Minibinder design against a putative nickel-responsive regulator

The target is a putative nickel-responsive regulator from Archaea: MEKVVRVGISLDPGLLTRFDDLIKGEGYTNRSEAIRDLIRRRLAERDVEEGNSEVVGTITMVYDHHSGDVTDRLLHLQHHHLDVITVSSHLHVDERLCMEAVLVRGRYGEVRALFNEIKSLKGVLKADLSVTPLSLRI

The starting binder is: SDEFDNIPDELDFTGMSLEEIRKELKRRIKVAKERIEKLKKALKEGKLSPEERKKVEERLALNQAFLIFAQKIMAFVEERLQ

The predicted pose of the binder on its target:
């Protein structure tokens, strides 16, 4: 059974109030739970950055499908990275804009490379990468 | 059971209105959250072999990422419905 270590932390009153409001809105039941999650996430981010570890992530993009051959280039790119892509979804927003999301799994460098290629395509108006940490505990 | 135990290869919204897409995403988000809670409980109970624990941890990570994936699509859909 893992023992809990108790620590005291000094914070400015205004900072603490803003933190408590934030974590309440995020659905945390107490401060300790929120702090543990923050620590775990920061440690996982460092591990991913340093170790080129296997990650799971989400890439989202919005593109103008009337812009050149961006649709064909996106399809070609995803075909060359099929070993990284786990789930995909495509939405026609209106006559001009499409939104696409892909769930990816692979080494951080591979996932980052795919994202950078998508982001650099002419016609891609917005792209975002969110990496989900694989380190679930300390 | 099979549909709710695994993440789909694709979310296909062909022929659906934005309102129908929002409804389907709400369902998928709810299922993912329930799946995440079951997986977390299994890890906490500590009755898993090392191999089983690794599988559960991978499924948990995938479902957490799928939740983010679905929520990002949902946010986009809700923006357009305004």
């Amino acid at each position: 059974m893992e023992k809990v270590v108790r620590v005291g932390i000094s914070l400015d009153p205004g900072l603490l109030t803003r933190f408590d409001d934030l974590i309440k809105g995020e659905g945390y039941t107490n401060r300790s739970e929120a702090i543990r999650d923050l620590i775990r996430r920061r440690l996982a981010e460092r591990d991913v950055e340093e170790g080129n570890s296997e990650v799971v992530g989400t890439i989202t993009m919005v593109y103008d499908h009337h812009s050149g051959d961006v649709t064909d280039r996106l399809l070609h790119l995803q075909h060359h990275h099929l070993d990284v892509i786990t789930v995909s979804s495509h939405l026609h927003v209106d006559e001009r804009l499409c939104m696409e999301a892909v769930l990816v799994r692979g080494r951080y460098g591979e996932v980052r490379a795919l994202f950078n290629e998508i982001k650099s395509l002419k016609g891609v108006l917005k792209a975002d990468l969110s990496v989900t940490p694989l380190s679930l505990r300390i | 059971s099979d549909e709710f135990d695994n993440i789909p290869d694709e979310l296909d919204f062909t022929g659906m209105s934005l309102e129908e897409i929002r409804k389907e995403l709400k369902r998928r988000i709810k299922v993912a959250k329930e799946r995440i809670e079951k997986l977390k409980k299994a890890l906490k109970e500590g009755k898993l072999s090392p191999e089983e624990r690794k599988k559960v941890e991978e499924r948990l990570a995938l479902n957490q990422a799928f939740l983010i994936f679905a929520q990002k699509i949902m946010a986009f859909v809700e923006e357009r419905l305004q």

All structures and binding effects described here are computed predictions, not experimental measurements.

The first variant changes binder P to F at position 8, L to K at 11 and A to S at 61. In the binder's loop, P8 grazes target T86 and V87, and L11 hydrogen-bonds through its backbone to target S88 and S89. On helix 2, A61 rests against target L134. With these mutations in place, predicted binding is weaker than for the starting design. No reliable pose emerges, so contacts cannot explain the loss.

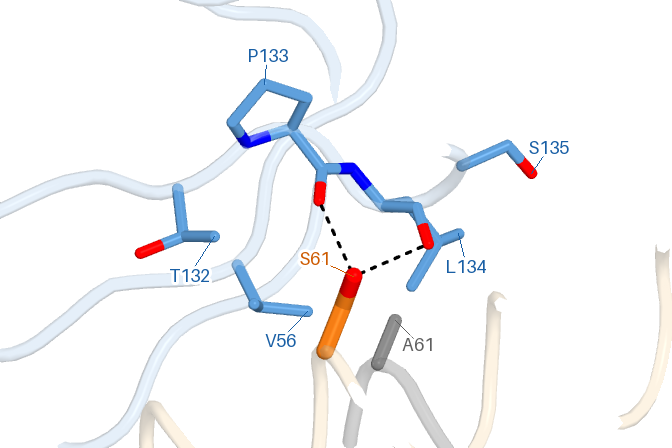
A to S at position 61, with the old side chain gray, the new one orange and target residues, including V56 and L134, blue. Here and below, any dashes link polar atoms that lie close in one sampled model; the description keeps to bonds found in a majority of the models.

Again from the start, a variant changes P to T at position 8, A to K at 65 and F to Y at 76. P8 skims target T86 and V87. On helix 2, A65 meets target V56, T58 and L103, and F76 covers target V62, V93 and M99. There is reason to expect much weaker binding. The pose is uncertain, though lysine may be too large and charged for alanine's mostly hydrophobic site.

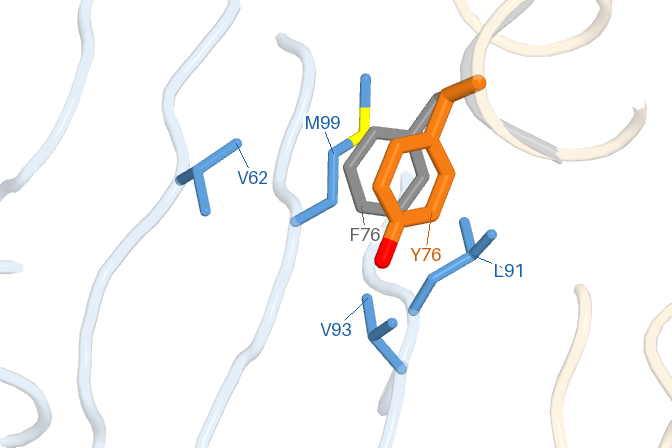
F to Y at position 76, overlaid on the earlier pose, with target V62, L91, V93 and M99.

The next mutation is D to E at position 9, a loop residue whose backbone pairs with that of target S88. With glutamate present, the binder's hold is predicted to loosen. The binder cannot be placed reliably, leaving the cost of this conservative change unexplained.

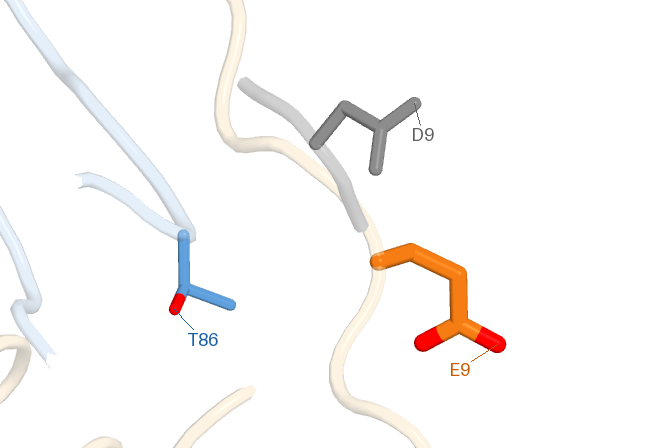
D to E at position 9, overlaid on the earlier pose, with target T86.

Another variant changes I to L at position 7, D to K at 9 and F to L at 69. I7 brushes target V87 and L103, D9 pairs with target S88, and F69 on helix 2 spans target T58, V87 to S89 and A101 to L103. Carrying these mutations, the binder is predicted to bind better than the start, and becomes the best design so far. L7 and K9 keep the old contacts, while L69 gives up target V87 to S89. Binder L11 now packs against target S89 instead of hydrogen-bonding to it, A61 reaches target V56, and R80 forms a salt bridge with target D94. The smaller leucine may let the helix settle onto the sheet, but no mutation can be credited alone.

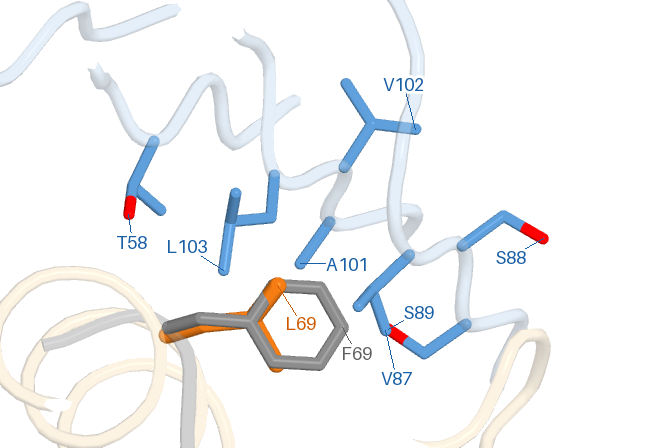
F to L at position 69, with target T58, V87 to S89 and A101 to L103.

On this new background, K to P at position 9 alters a residue paired with target S88. The predicted outlook for binding is strongly negative. P9 only grazes target V87, neither it nor L11 pairs with target S88, and A61 leaves target V56 and L134. Proline lacks an amide hydrogen and restricts the backbone, which probably prevents pairing along the target strand.

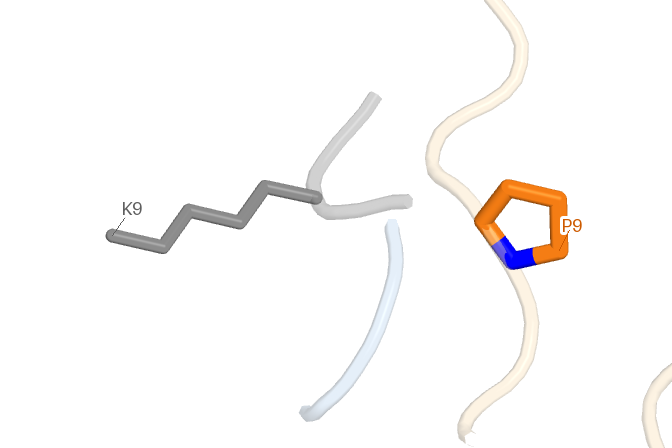
K to P at position 9, with the old binder overlaid on the new pose and no target residue close enough to draw.

The next variant changes K to V at position 9, L to I at 11 and F to I at 76. K9 and L11 pair with target S88, and F76 covers target V62, L91, V93 and M99. Given these mutations, the binder is expected to bind far worse than the best design so far. No dependable pose shows why, but hydrophobicity alone seems insufficient.

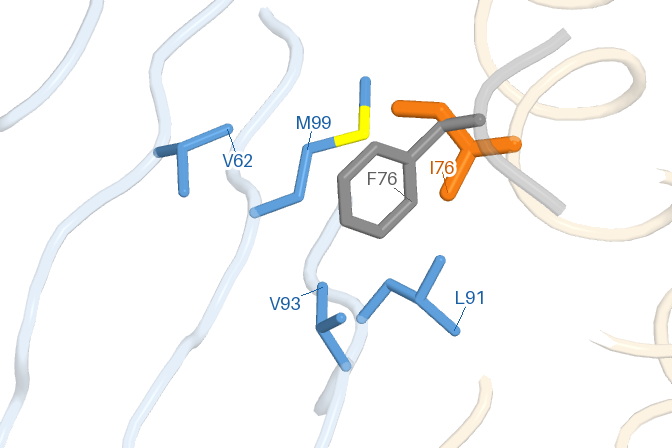
F to I at position 76, with target V62, L91, V93 and M99.

Taken alone, L to K at position 11 replaces a residue that pairs with target S88 and lies against S89. With lysine in place, predicted binding is much weaker. K11 only brushes target H90, and the loop's backbone bonds to target S88 disappear. The leucine side chain probably helps hold that backbone in register.

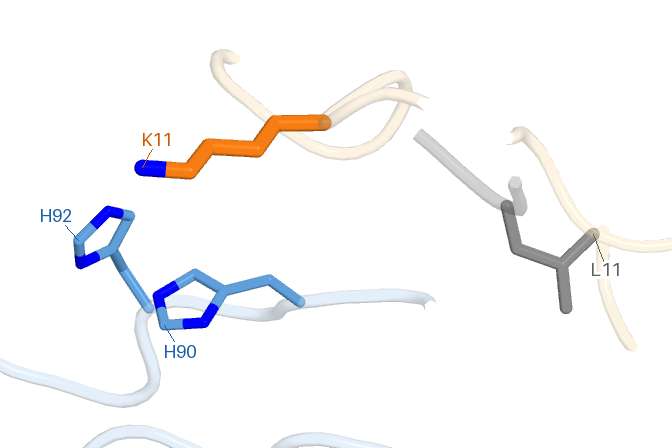
L to K at position 11, with the old binder overlaid on the new pose beside target H90 and H92.

Another variant changes L to M at position 7, K to E at 9 and F to Y at 76. L7 skims target V87 and L103, K9 pairs with target S88, and F76 covers the patch around target M99. There is reason to expect far weaker binding. Y76 keeps most of that patch, but M7 and E9 make only glancing contact, the loop unpairs, and binder K72 loses its salt bridge with target D128. Glutamate at 9 also fared poorly alone, so it may contribute.

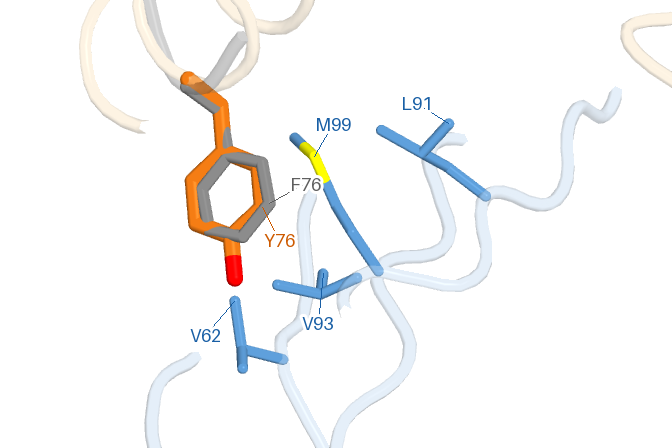
F to Y at position 76, with target V62, L91, V93 and M99.

Next come K to L at position 9, E to R at 10 and R to L at 80. K9 pairs with target S88, E10 grazes it, and R80 meets target V93 and D94. With these mutations present, the modelled hold loosens greatly. L9 shifts to target I85 and T86, R10 brushes target T86, and L80 keeps target V93 without the salt bridge. A slipped loop and the lost charge pair could both matter.

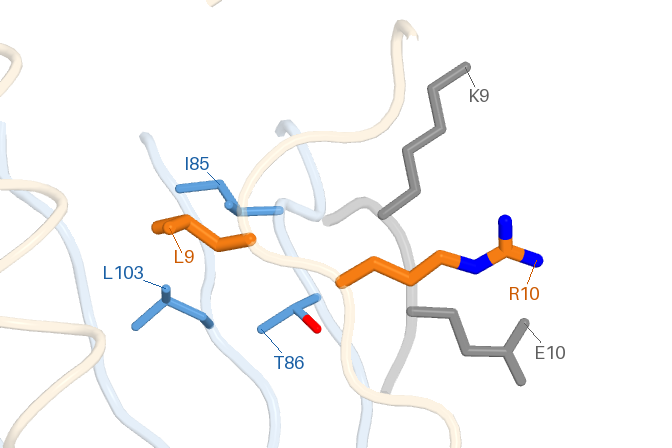
K to L at position 9 and E to R at 10, with the old binder overlaid on the new pose beside target I85, T86 and L103.

On helix 2, E to N at position 57 replaces a residue in light contact with target L134. Carrying it, the binder is predicted to bind about like the best design so far, which stays unchanged. N57 makes no lasting contact, suggesting a peripheral position.

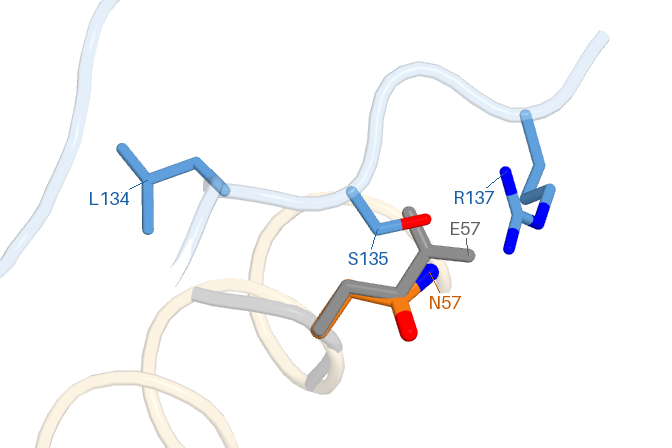
E to N at position 57, with target L134, S135 and R137.

The next variant changes P to A at position 8, F to P at 13 and F to Y at 66. The old contacts are light: P8 with target T86 and V87, F13 with target H90 and L91, and F66 with target V87 and L103. The computed binding outlook is strongly negative. A8 and P13 pack against target V87 and L91 respectively, but K9 and L11 let go of target S88. The added packing apparently cannot replace backbone pairing.

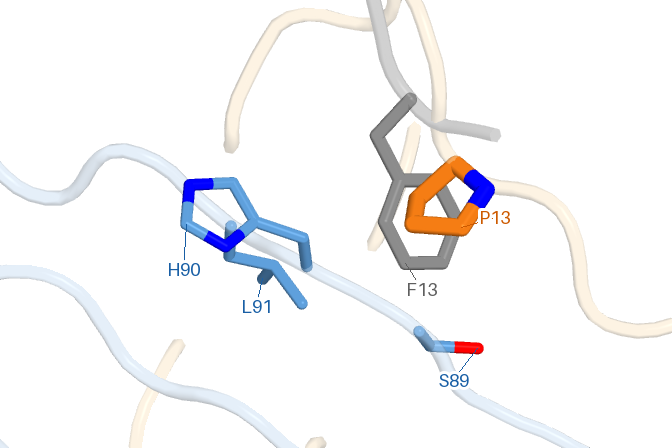
F to P at position 13, with target S89, H90 and L91.

Along helix 2, a variant changes F to Y at position 66, L to W at 69 and F to I at 76. F66 skims target V87 and L103, L69 sits on target T58 and A101 to L103, and F76 covers the target's M99 patch. If given these mutations, the binder is expected to bind much worse. Tryptophan may crowd the interface, but without a trustworthy pose that is conjecture.

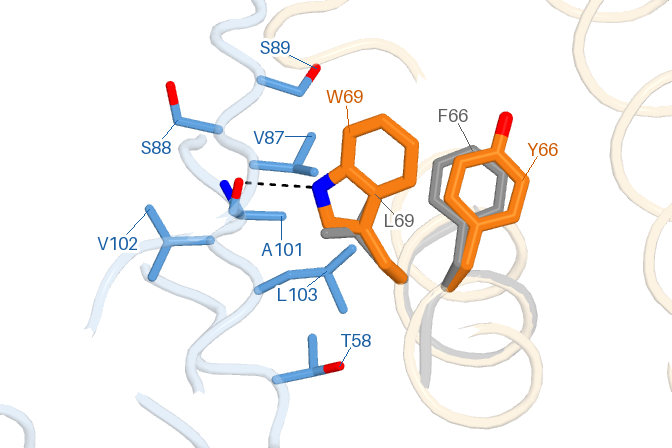
L to W at position 69 and F to Y at 66, with target T58, V87 to S89 and A101 to L103.

The mutation A to E at position 75 affects a helix 2 residue with no stable target contact. With it in place, predicted binding is about the same, and it is not kept. E75 also makes no lasting contact, so its charge probably stays in solvent.

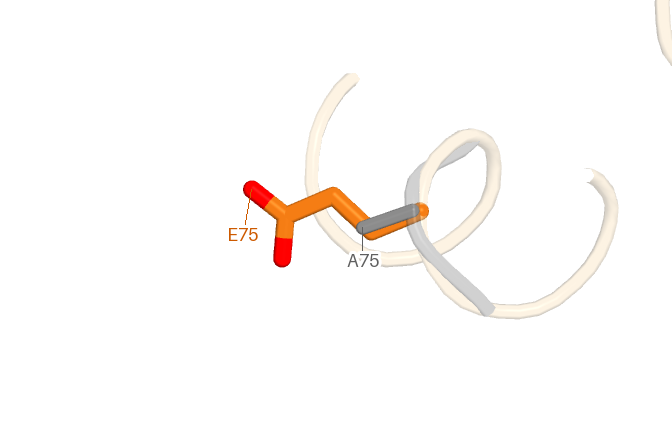
A to E at position 75, with no target residue close enough to draw.

Another variant changes L to A at position 7, E to R at 57 and A to Y at 61. L7 brushes target V87 and L103, E57 grazes target L134, and A61 nestles against target V56 and L134. There is reason to expect much weaker binding. R57 reaches target I138 and Y61 keeps target L134, but the loop unpairs and binder A65 loses its hydrogen bond to target T58. The bulky tyrosine may lever the helix away, though its effect is not isolated.

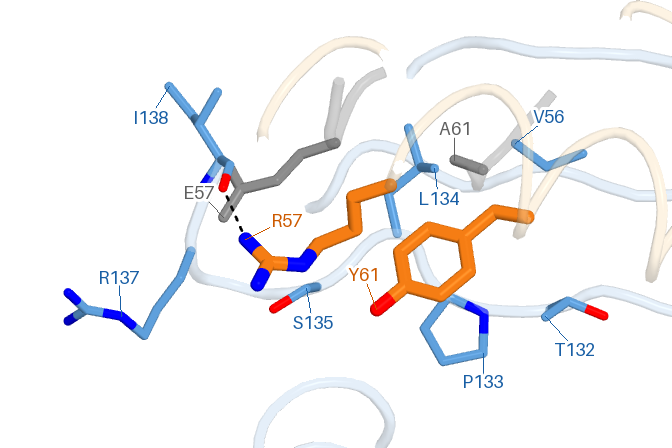
A to Y at position 61 and E to R at 57, with target residues including V56, L134 and I138.

Next are L to K at position 43, L to H at 69 and F to N at 76. L43 on helix 1 has no persistent target contact, whereas L69 and F76 lie on the target's sheet, around A101 and M99. With these mutations present, the hold is predicted to loosen sharply. No clear pose results, but polar replacements plausibly suit these hydrophobic sites poorly.

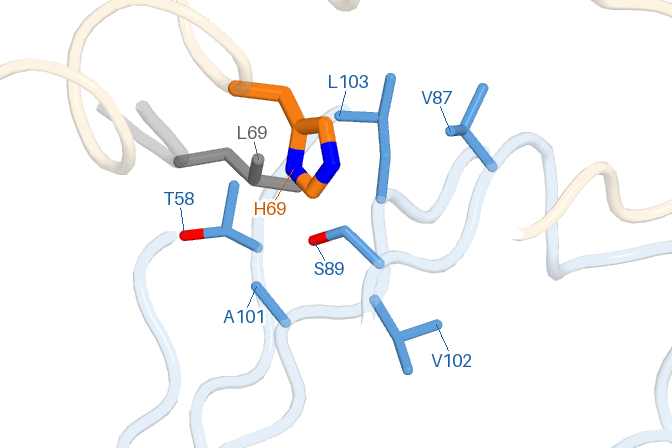
L to H at position 69, with target residues including T58, A101 and L103.

A further variant changes L to N at position 11, R to Y at 53 and F to M at 66. L11 engages target S88 and S89, R53 has no regular target partner, and F66 skims target V87 and L103. Carrying these mutations, the binder is predicted to bind far worse. M66 packs against target L103 and Y53 stays free, but N11 only grazes target H90, and A65 loses target T58 and L103. As with lysine, a polar residue at 11 may unseat the loop.

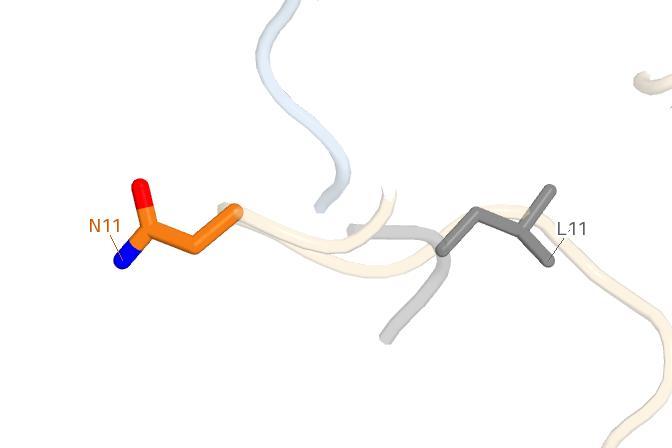
L to N at position 11, with the old binder overlaid on the new pose and no target residue close enough to draw.

On helix 2, I to E at position 73 replaces a side chain resting on target M99 and A101. The predicted binding outlook is positive, and the mutation is kept. E73 retains those contacts, adds target L91 and hydrogen-bonds to target S89. Binder L18, I21 and I68 gain target V93, L91 and S130 respectively, while A61 loses target L134. Glutamate's methylene groups probably preserve the packing while its tip reaches the serine.

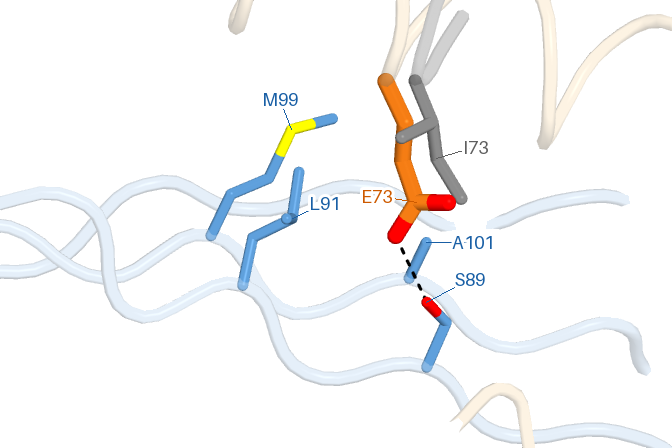
I to E at position 73, with target S89, L91, M99 and A101.

The best design overall carries I to L at position 7, D to K at 9, F to L at 69 and I to E at 73. It has a confidently modelled interface and is predicted to bind far better than the start.

Its sequence is: SDEFDNLPKELDFTGMSLEEIRKELKRRIKVAKERIEKLKKALKEGKLSPEERKKVEERLALNQAFLILAQKEMAFVEERLQ

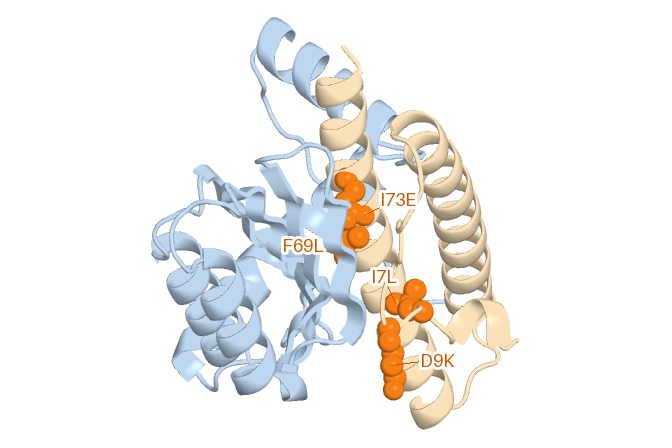
The final complex, with the target pale blue, the binder pale orange and side chains that differ from the start as orange spheres.

The predictions favor a binder that pairs a loop with the target strand at S88 and lays a helix across the sheet. Binder positions 9 and 11 supply the backbone pairing, with lysine and leucine in the best design. Along the helix, the favored set is small alanines at 61 and 65, leucine at 69, a glutamate at 73 that reaches target S89, and phenylalanine at 76 over target V62, V93 and M99. Of these helix positions, only 73 is tested alone. Binder E58, K72 and R80 add salt bridges to target R105, D128 and D94, while positions 57 and 75 each tolerate the single mutation tried.

The predictions disfavor proline or glutamate at 9, polar residues at 11 and changes that pull the loop off target S88, even when new packing appears. Less certainly, because the mutations come in groups, they also argue against bulky residues at 61 or 65, tryptophan or histidine at 69, and replacing F76.